Target, a DUF1036 domain-containing protein from Jannaschia: MKVTLPTVLSTLLPALMLFWPGQARATFTVCNRSFDVANVAVGAPDRSGEVRTEGWWKIGPNQCAEVLREPLATPRVYVFATDVFGRELLSGSRPLCIDPDRFSIRGETDCLIRGHLEARFIEVDTSGVEAWRMFLAPAPE

Starting nanobody, numbered sequentially along its chain: DVQLQASGGGSVQAGGSLRLSCVASQNVLKKYDVGWYRQVPGSQRERVALIMKNTILYAGSVEGRFTISRDNAKNSIYLQMNNLKPEDSAVYYCRAERTDSYWGQGTQVTVSS

Predicted starting complex, target first:
């Protein structure tokens, strides 16, 4: 008489750990140091030099989002952020296209004619460095 | 018109800390983005940290170990460097930048293993 005892599934857990070392690190991470959700839009030129804007990352207080994961094609990243009321948390002088809902927009000109909105992004020179971390609402002086 | 003077470099063992200071002329901190760069001989200057309006940027290689700060009353920018590694050895420069830019004198940081 043979008793078959199934050995338990403990062996499945090691397989999940093998996937972690192969993940590429993000090239641009945005962290929110304010008390409210931050809505973040990001722009970057592709290899042809054409700017693409994407949004929205909704980043909770003290949370981070990896907004770009691939190596930067050019040494420029553009960022725009608003609070839950649509007031600007982070802006600059570069006009680029956005939409109210989730978006991915090619090109940086004629936003309104193309049915988009326009927002003024801050420009970040990323040359010489492979990865960046940006903190919204810097610490008090 | 814009002057920047960096100081606070020195030698330290790996795992140690240093604090760099940069004193700027009047109104520089109000008009310019201010930051720290570093250079190893034979390489280009590398951005380490930058204070911009409503944001602070760090290079990923120093994130969590270095902290940039400013004191507007003293016209000063600081870089607190913790858990230093031999690869952090470089000449460190402060910079004020907008459409134009200005560099401080370098201060040497040497981290021994």
């Amino acid at each position: 008489m043979k008793v078959t005892l199934p050995t338990v599934l403990s062996t499945l857990l090691p397989a999940l750990m093998l996937f972690w070392p192969g993940q590429a690190r993000a090239t641009f991470t945005v962290c929110n140091r304010s008390f409210d959700v931050a809505n973040v839009a990001v722009g970057a030129p592709d290899r042809s030099g054409e700017v693409r804007t994407e949004g929205w990352w909704k980043i909770g207080p003290n949370q981070c989002a990896e907004v770009l994961r691939e190596p930067l094609a050019t040494p420029r990243v553009y960022v725009f952020a608003t609070d839950v009321f649509g007031r600007e948390l982070l802006s600059g002088s570069r006009p680029l296209c956005i939409d109210p809902d989730r978006f991915s927009i090619r090109g940086e000109t004629d936003c309104l004619i193309r049915g988009h909105l326009e927002a003024r992004f801050i420009e970040v020179d990323t040359s010489g460095v492979e990865a960046w971390r940006m903190f919204l609402a810097p610490a008090p002086e | 018109d814009v002057q920047l003077q960096a100081s606070g470099g020195g030698s330290v063992q790996a795992g140690g800390s240093l604090r760099l200071s940069c004193v700027a002329s009047q109104n520089v901190l109000k008009k310019y983005d201010v930051g720290w760069y570093r250079q190893v001989p034979g390489s280009q200057r590398e951005r380490v940290a930058l204070i911009m309006k409503n944001t602070i940027l760090y290079a990923g290689s120093v994130e969590g170990r270095f902290t940039i700060s400013r004191d507007n009353a003293k016209n000063s920018i600081y870089l607190q460097m913790n858990n230093l590694k031999p690869e952090d050895s470089a000449v460190y420069y402060c910079r004020a930048e907008r459409t134009d830019s200005y560099w401080g004198q370098g201060t040497q940081v040497t981290v021994s293993s």

All structures and binding effects described here were computed, not measured.

## Variant 1: Leu57 to Asn

The binder's Leu57, in CDR2, lay against target residues Phe28, Val124, Trp132 and Met134. Its mutation to Asn was predicted to be very harmful. No reliable complex emerged, probably because a polar amide sheds water at a cost that a hydrophobic patch cannot repay. The starting design remained the parent.

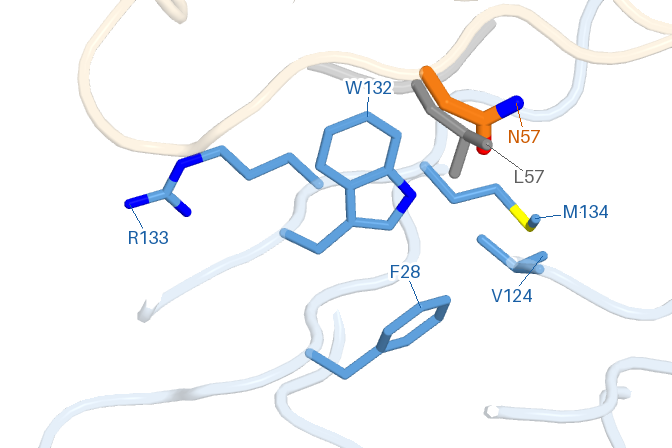
Leu57 to Asn, with the old side chain in gray, the new one in orange, and target residues including Phe28, Trp132 and Met134 in blue. In every panel, a dashed line is a polar contact in that particular model; the text counts only contacts that most of the models share.

## Variant 2: Leu57 to Tyr, Tyr58 to Asn

Leu57 to Tyr was paired with Tyr58 to Asn. In the parent, Tyr58 rested on target Phe135 and shared a backbone hydrogen bond with target Arg133. The variant ranked far lower and had no dependable binding mode. Crowding at position 57 or loss of the ring at 58 could each have been responsible.

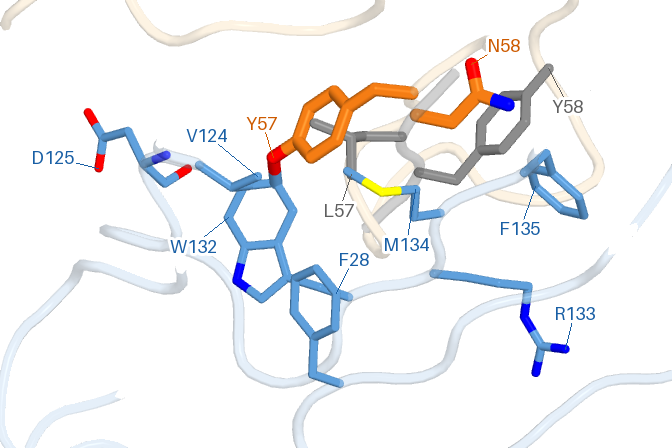
Leu57 to Tyr and Tyr58 to Asn, near target Phe28, Trp132, Arg133 and Phe135.

## Variant 3: Asn54 to Glu, Tyr58 to Arg

The binder's Asn54, also in CDR2, hydrogen-bonded to the backbone of target Leu89 and, through its own backbone, to that of target Ala137. Asn54 to Glu, together with Tyr58 to Arg, was expected to reduce affinity sharply. The binder could not be placed with confidence. Glu cannot donate a side-chain hydrogen bond as Asn does, and Arg58 may have been repelled by target Arg133.

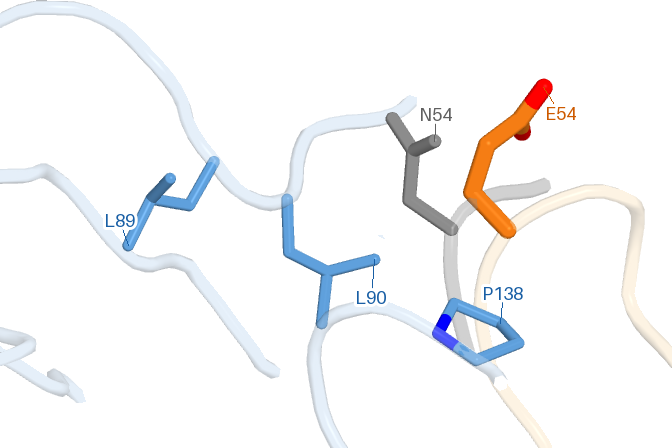
Asn54 to Glu, overlaid on the parent's pose beside target Leu89, Leu90 and Pro138.

## Variant 4: Lys53 to Arg, Asn54 to Trp

Lys53 to Arg changed a CDR2 residue that only grazed target Leu90, while Asn54 to Trp replaced the hydrogen-bonding partner of target Leu89. This variant was predicted to bind much more weakly, with no convincing interface. The large indole may have fitted poorly where a small amide had been, although the two effects were not separated.

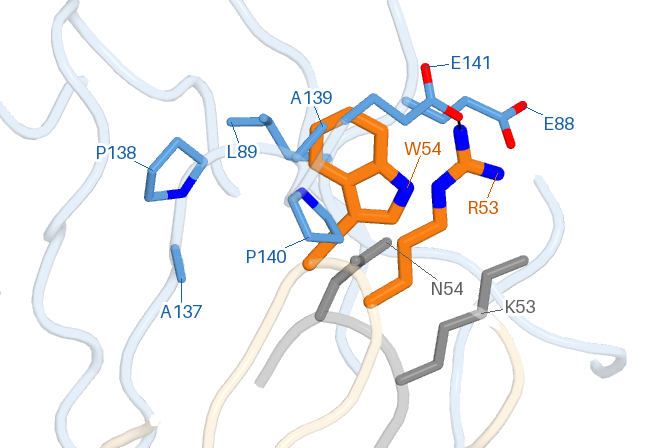
Asn54 to Trp and Lys53 to Arg, with target Glu88, Leu89, Ala137 and Pro138.

## Variant 5: Lys53 to Ser

The binder's Lys53, with its glancing contact to target Leu90, was mutated alone to Ser. The result ranked far below the parent, and its placement on the target was uncertain. So slight a contact did not explain so large a loss.

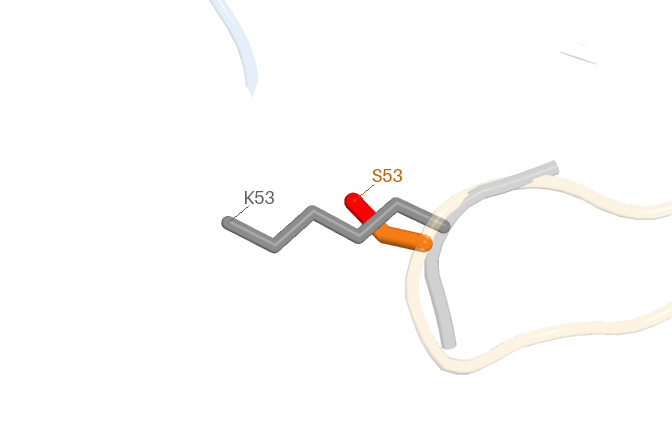
Lys53 to Ser, with no target residue near enough to be drawn.

## Variant 6: Met52 to Asp

Met52 in the binder's CDR2 leaned on target Ile122. Met52 to Asp was expected to reduce affinity greatly, and it gave no credible complex. A short, charged side chain was presumably a poor substitute for a flexible, nonpolar one beside isoleucine.

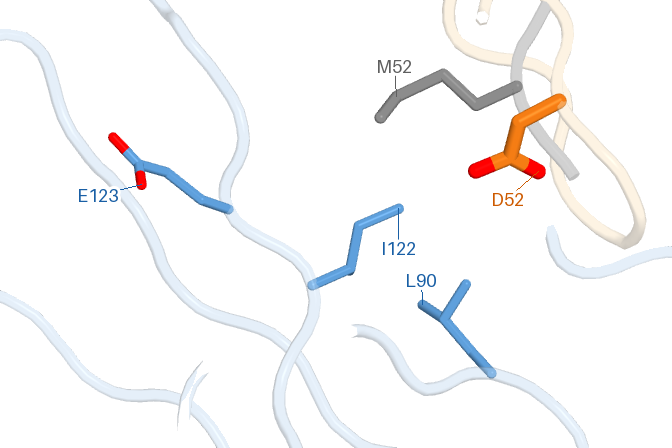
Met52 to Asp, near target Leu90, Ile122 and Glu123.

## Variant 7: Leu57 to Asp

Leu57 to Asp altered the binder residue seated among target Phe28, Val124, Trp132 and Met134. Much weaker binding was predicted, and no clear pose was found. Asp resembles Leu in outline, so the likely penalty came from burying a charge among nonpolar groups.

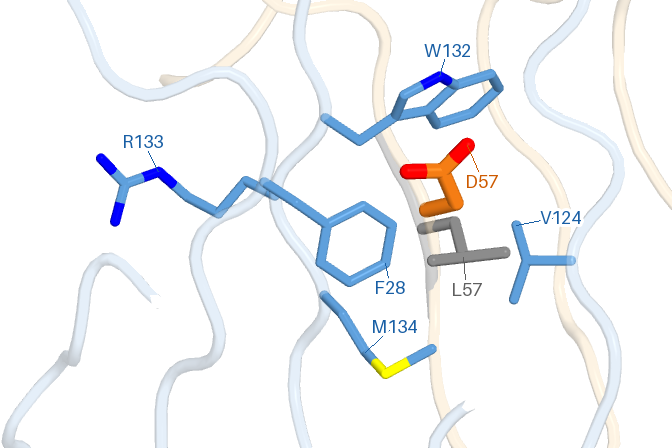
Leu57 to Asp, superimposed on the parent's pose with target Phe28, Val124, Trp132 and Met134.

## Variant 8: Leu57 to Thr

Leu57 to Thr offered the same target patch a smaller, beta-branched side chain. The mutation was predicted to be highly harmful and left the binding mode unresolved. Thr was probably too short and too polar to replace the leucine.

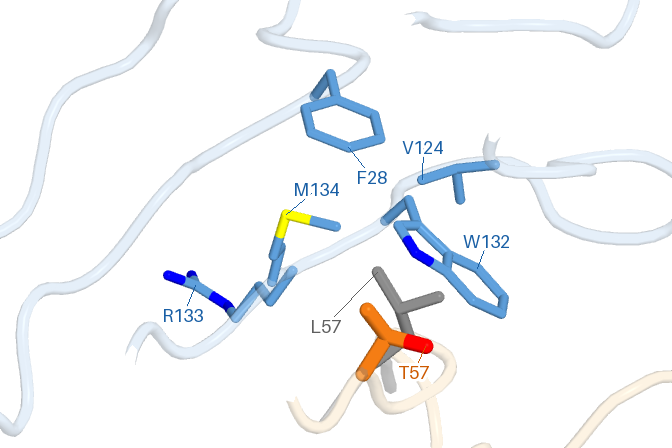
Leu57 to Thr, among target Phe28, Val124, Trp132 and Met134.

## Variant 9: Tyr58 to Phe

Tyr58 to Phe removed only the hydroxyl from the binder ring that lay on target Phe135. The variant ranked far lower, without a trustworthy pose. The parent's contacts did not account for this, since Phe could in principle have kept both the ring contact and the backbone hydrogen bond.

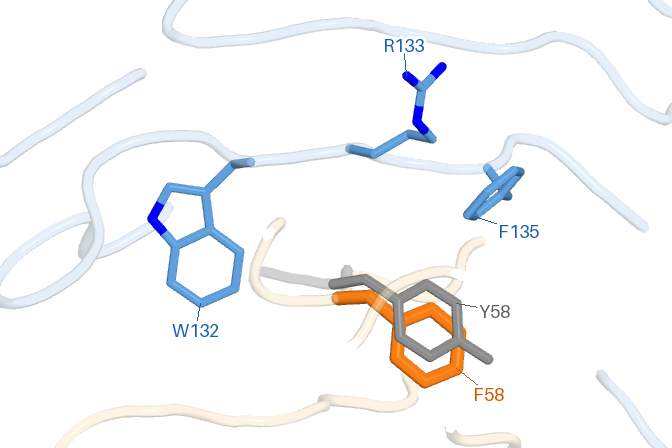
Tyr58 to Phe, beside target Trp132, Arg133 and Phe135.

## Variant 10: Asn54 to Ile, Tyr58 to Asn

Asn54 to Ile and Tyr58 to Asn changed the binder's partners for target Leu89 and Phe135, respectively. The pair was expected to reduce affinity severely. No well-defined complex was obtained, plausibly because a hydrogen-bonding amide and an aromatic contact were removed together. The parent was still the starting design.

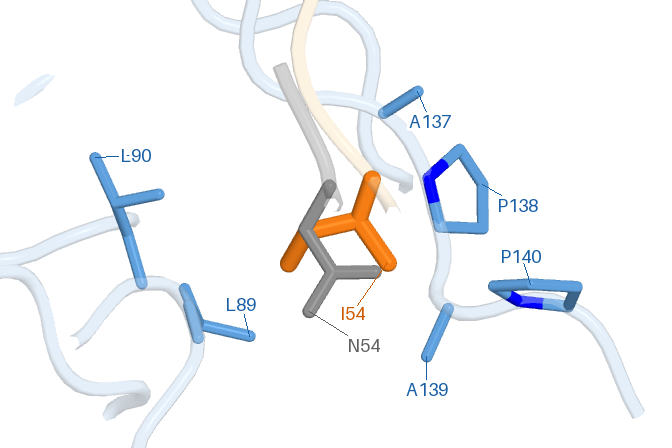
Asn54 to Ile, with target Leu89, Leu90, Ala137 and Pro138.

## Variant 11: Thr55 to Phe

Thr55, in the binder's CDR2, touched target Leu90 and Met134 and hydrogen-bonded to the backbone of target Phe135. With Thr55 to Phe, the nanobody was predicted to bind more tightly, and this variant became the parent.

The ring kept the contacts with target Leu90 and Met134 and also reached target Ile122 and Leu136. The threonine's hydrogen bond disappeared, as did the bond from Asn54 to target Leu89 and the contact of Met52 with target Ile122. A nonpolar side chain apparently suited these hydrophobic surroundings well enough to outweigh those losses.

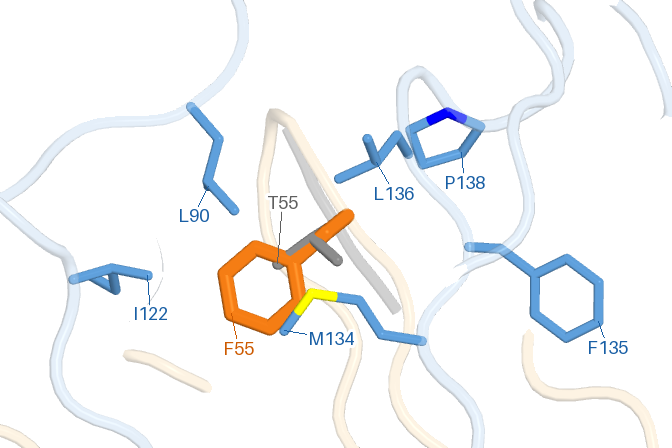
Thr55 to Phe, among target Leu90, Ile122, Met134 and Leu136.

## Variant 12: Ile56 to Met, Ala59 to Gly

Ile56 to Met and Ala59 to Gly were made in CDR2 of the new parent. Ile56 had paired its backbone with target Phe135 and touched target Pro138, while Ala59 had rested on target Val129. Together the mutations were predicted to be very harmful.

Met56 kept the backbone bond but lost the proline contact, and Gly59 merely brushed target Val129, Ala131 and Trp132. Reduced packing was a likely cause. The backbone may also have loosened, because Ile favors an extended conformation and Gly is unusually flexible.

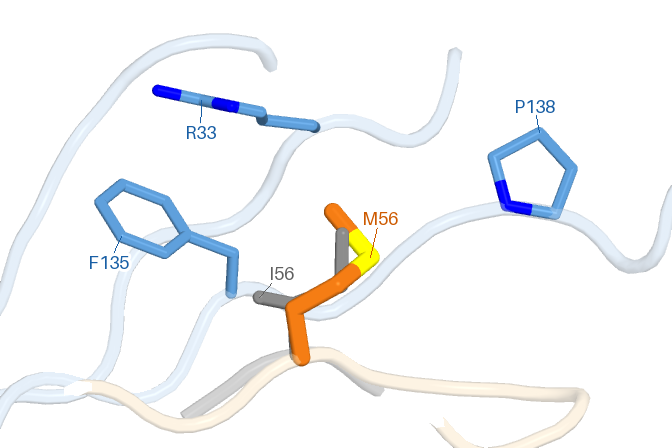
Ile56 to Met, near target Arg33, Phe135 and Pro138.

## Variant 13: Asn54 to Ser

In this parent, Asn54 held the target through a backbone hydrogen bond with Ala137. Asn54 to Ser ranked lower and was not kept. Ser54 made the same bond, so the contacts left the decline unexplained; the Asn may have helped shape the CDR2 turn.

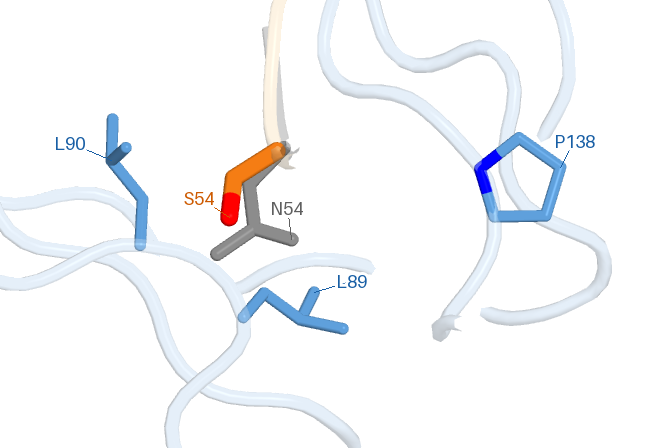
Asn54 to Ser, beside target Leu89, Leu90 and Pro138.

## Variant 14: Leu29 to Phe, Phe55 to Ala

Leu29 to Phe changed a CDR1 residue with no persistent target contact. It came with Phe55 to Ala, which removed the ring lying against target Leu90, Ile122, Met134 and Leu136. The combination was expected to enhance affinity, and both mutations passed into the parent.

Phe29 likewise made no lasting contact, and Ala55 touched only target Met134. Asn54 regained its hydrogen bond to target Leu89 and also packed against it, and Met52 again met target Ile122, though Leu57 lost contact with target Val124. Ala may have kept position 55 nonpolar while letting its neighbors settle closer. An indirect contribution from Phe29 could not be excluded.

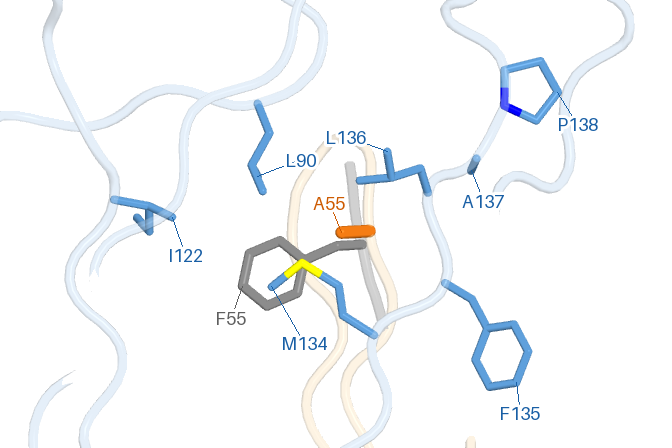
Phe55 to Ala, with target Leu90, Ile122, Met134 and Leu136.

## Variant 15: Met52 to Arg, Asn54 to Asp

Met52 to Arg and Asn54 to Asp put charges at the binder positions touching target Ile122 and Leu89. The variant was predicted to bind far more weakly than its parent and yielded no reliable pose. Arg probably suited the nonpolar contact poorly, and Asp lacked the amide's hydrogen-bond donor, but neither mutation was tested alone.

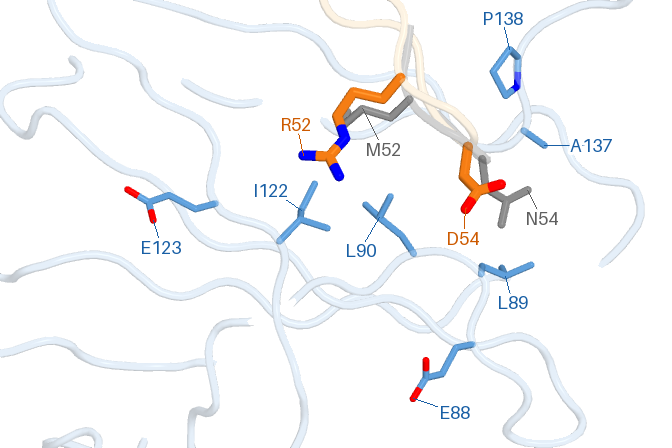
Asn54 to Asp and Met52 to Arg, near target Leu89, Leu90, Ile122 and Ala137.

## Variant 16: Leu57 to Tyr, Tyr58 to Val

Leu57 to Tyr and Tyr58 to Val replaced the binder leucine lying on target Phe28, Trp132 and Met134 and the ring lying on target Phe135. This variant ranked far lower, with no interface that could be trusted. Tyr may have been too bulky or polar at 57, and Val too small at 58.

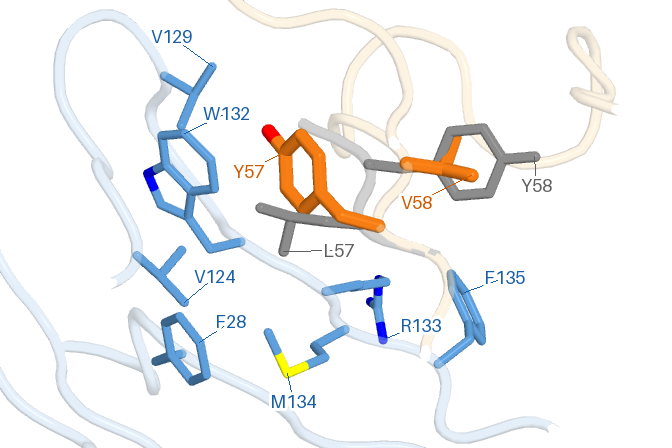
Leu57 to Tyr and Tyr58 to Val, with target Phe28, Trp132, Met134 and Phe135.

## The resulting design

Variant 14 was the best overall. It differed from the start by Leu29 to Phe and Thr55 to Ala, ranked far higher, and had a confidently predicted interface.

Its sequence: DVQLQASGGGSVQAGGSLRLSCVASQNVFKKYDVGWYRQVPGSQRERVALIMKNAILYAGSVEGRFTISRDNAKNSIYLQMNNLKPEDSAVYYCRAERTDSYWGQGTQVTVSS

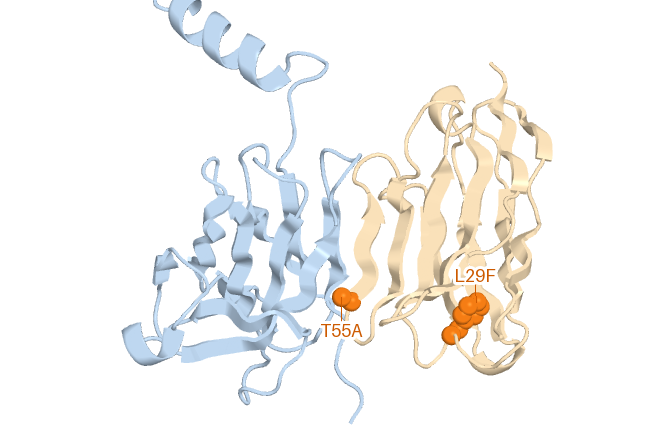
The final complex, with the target in pale blue, the binder in pale orange, and side chains that differ from the start as orange spheres.

The predictions favored a binder that ran alongside a target strand, with backbone hydrogen bonds from binder Asn54, Ile56, Tyr58 and Gly60 to target Ala137, Phe135, Arg133 and Ala131, respectively. Framework residues, never mutated, added support: Glu46 met target Val129, Arg47 engaged target Asp125 and Trp132, and Glu63 formed a salt bridge with target Arg133.

Among binder side chains, the predictions favored Leu at 57 for the hydrophobic patch, Tyr at 58 even over Phe, Asn at 54, Met at 52 and, for unclear reasons, Lys at 53. Position 55 did best with a nonpolar residue, either Phe or, in company with Phe29, Ala. The changes to avoid were polar or charged groups at 57, charge at 52, replacement of Lys53, Asn54 or Tyr58, and the joint loss of packing by Ile56 and Ala59.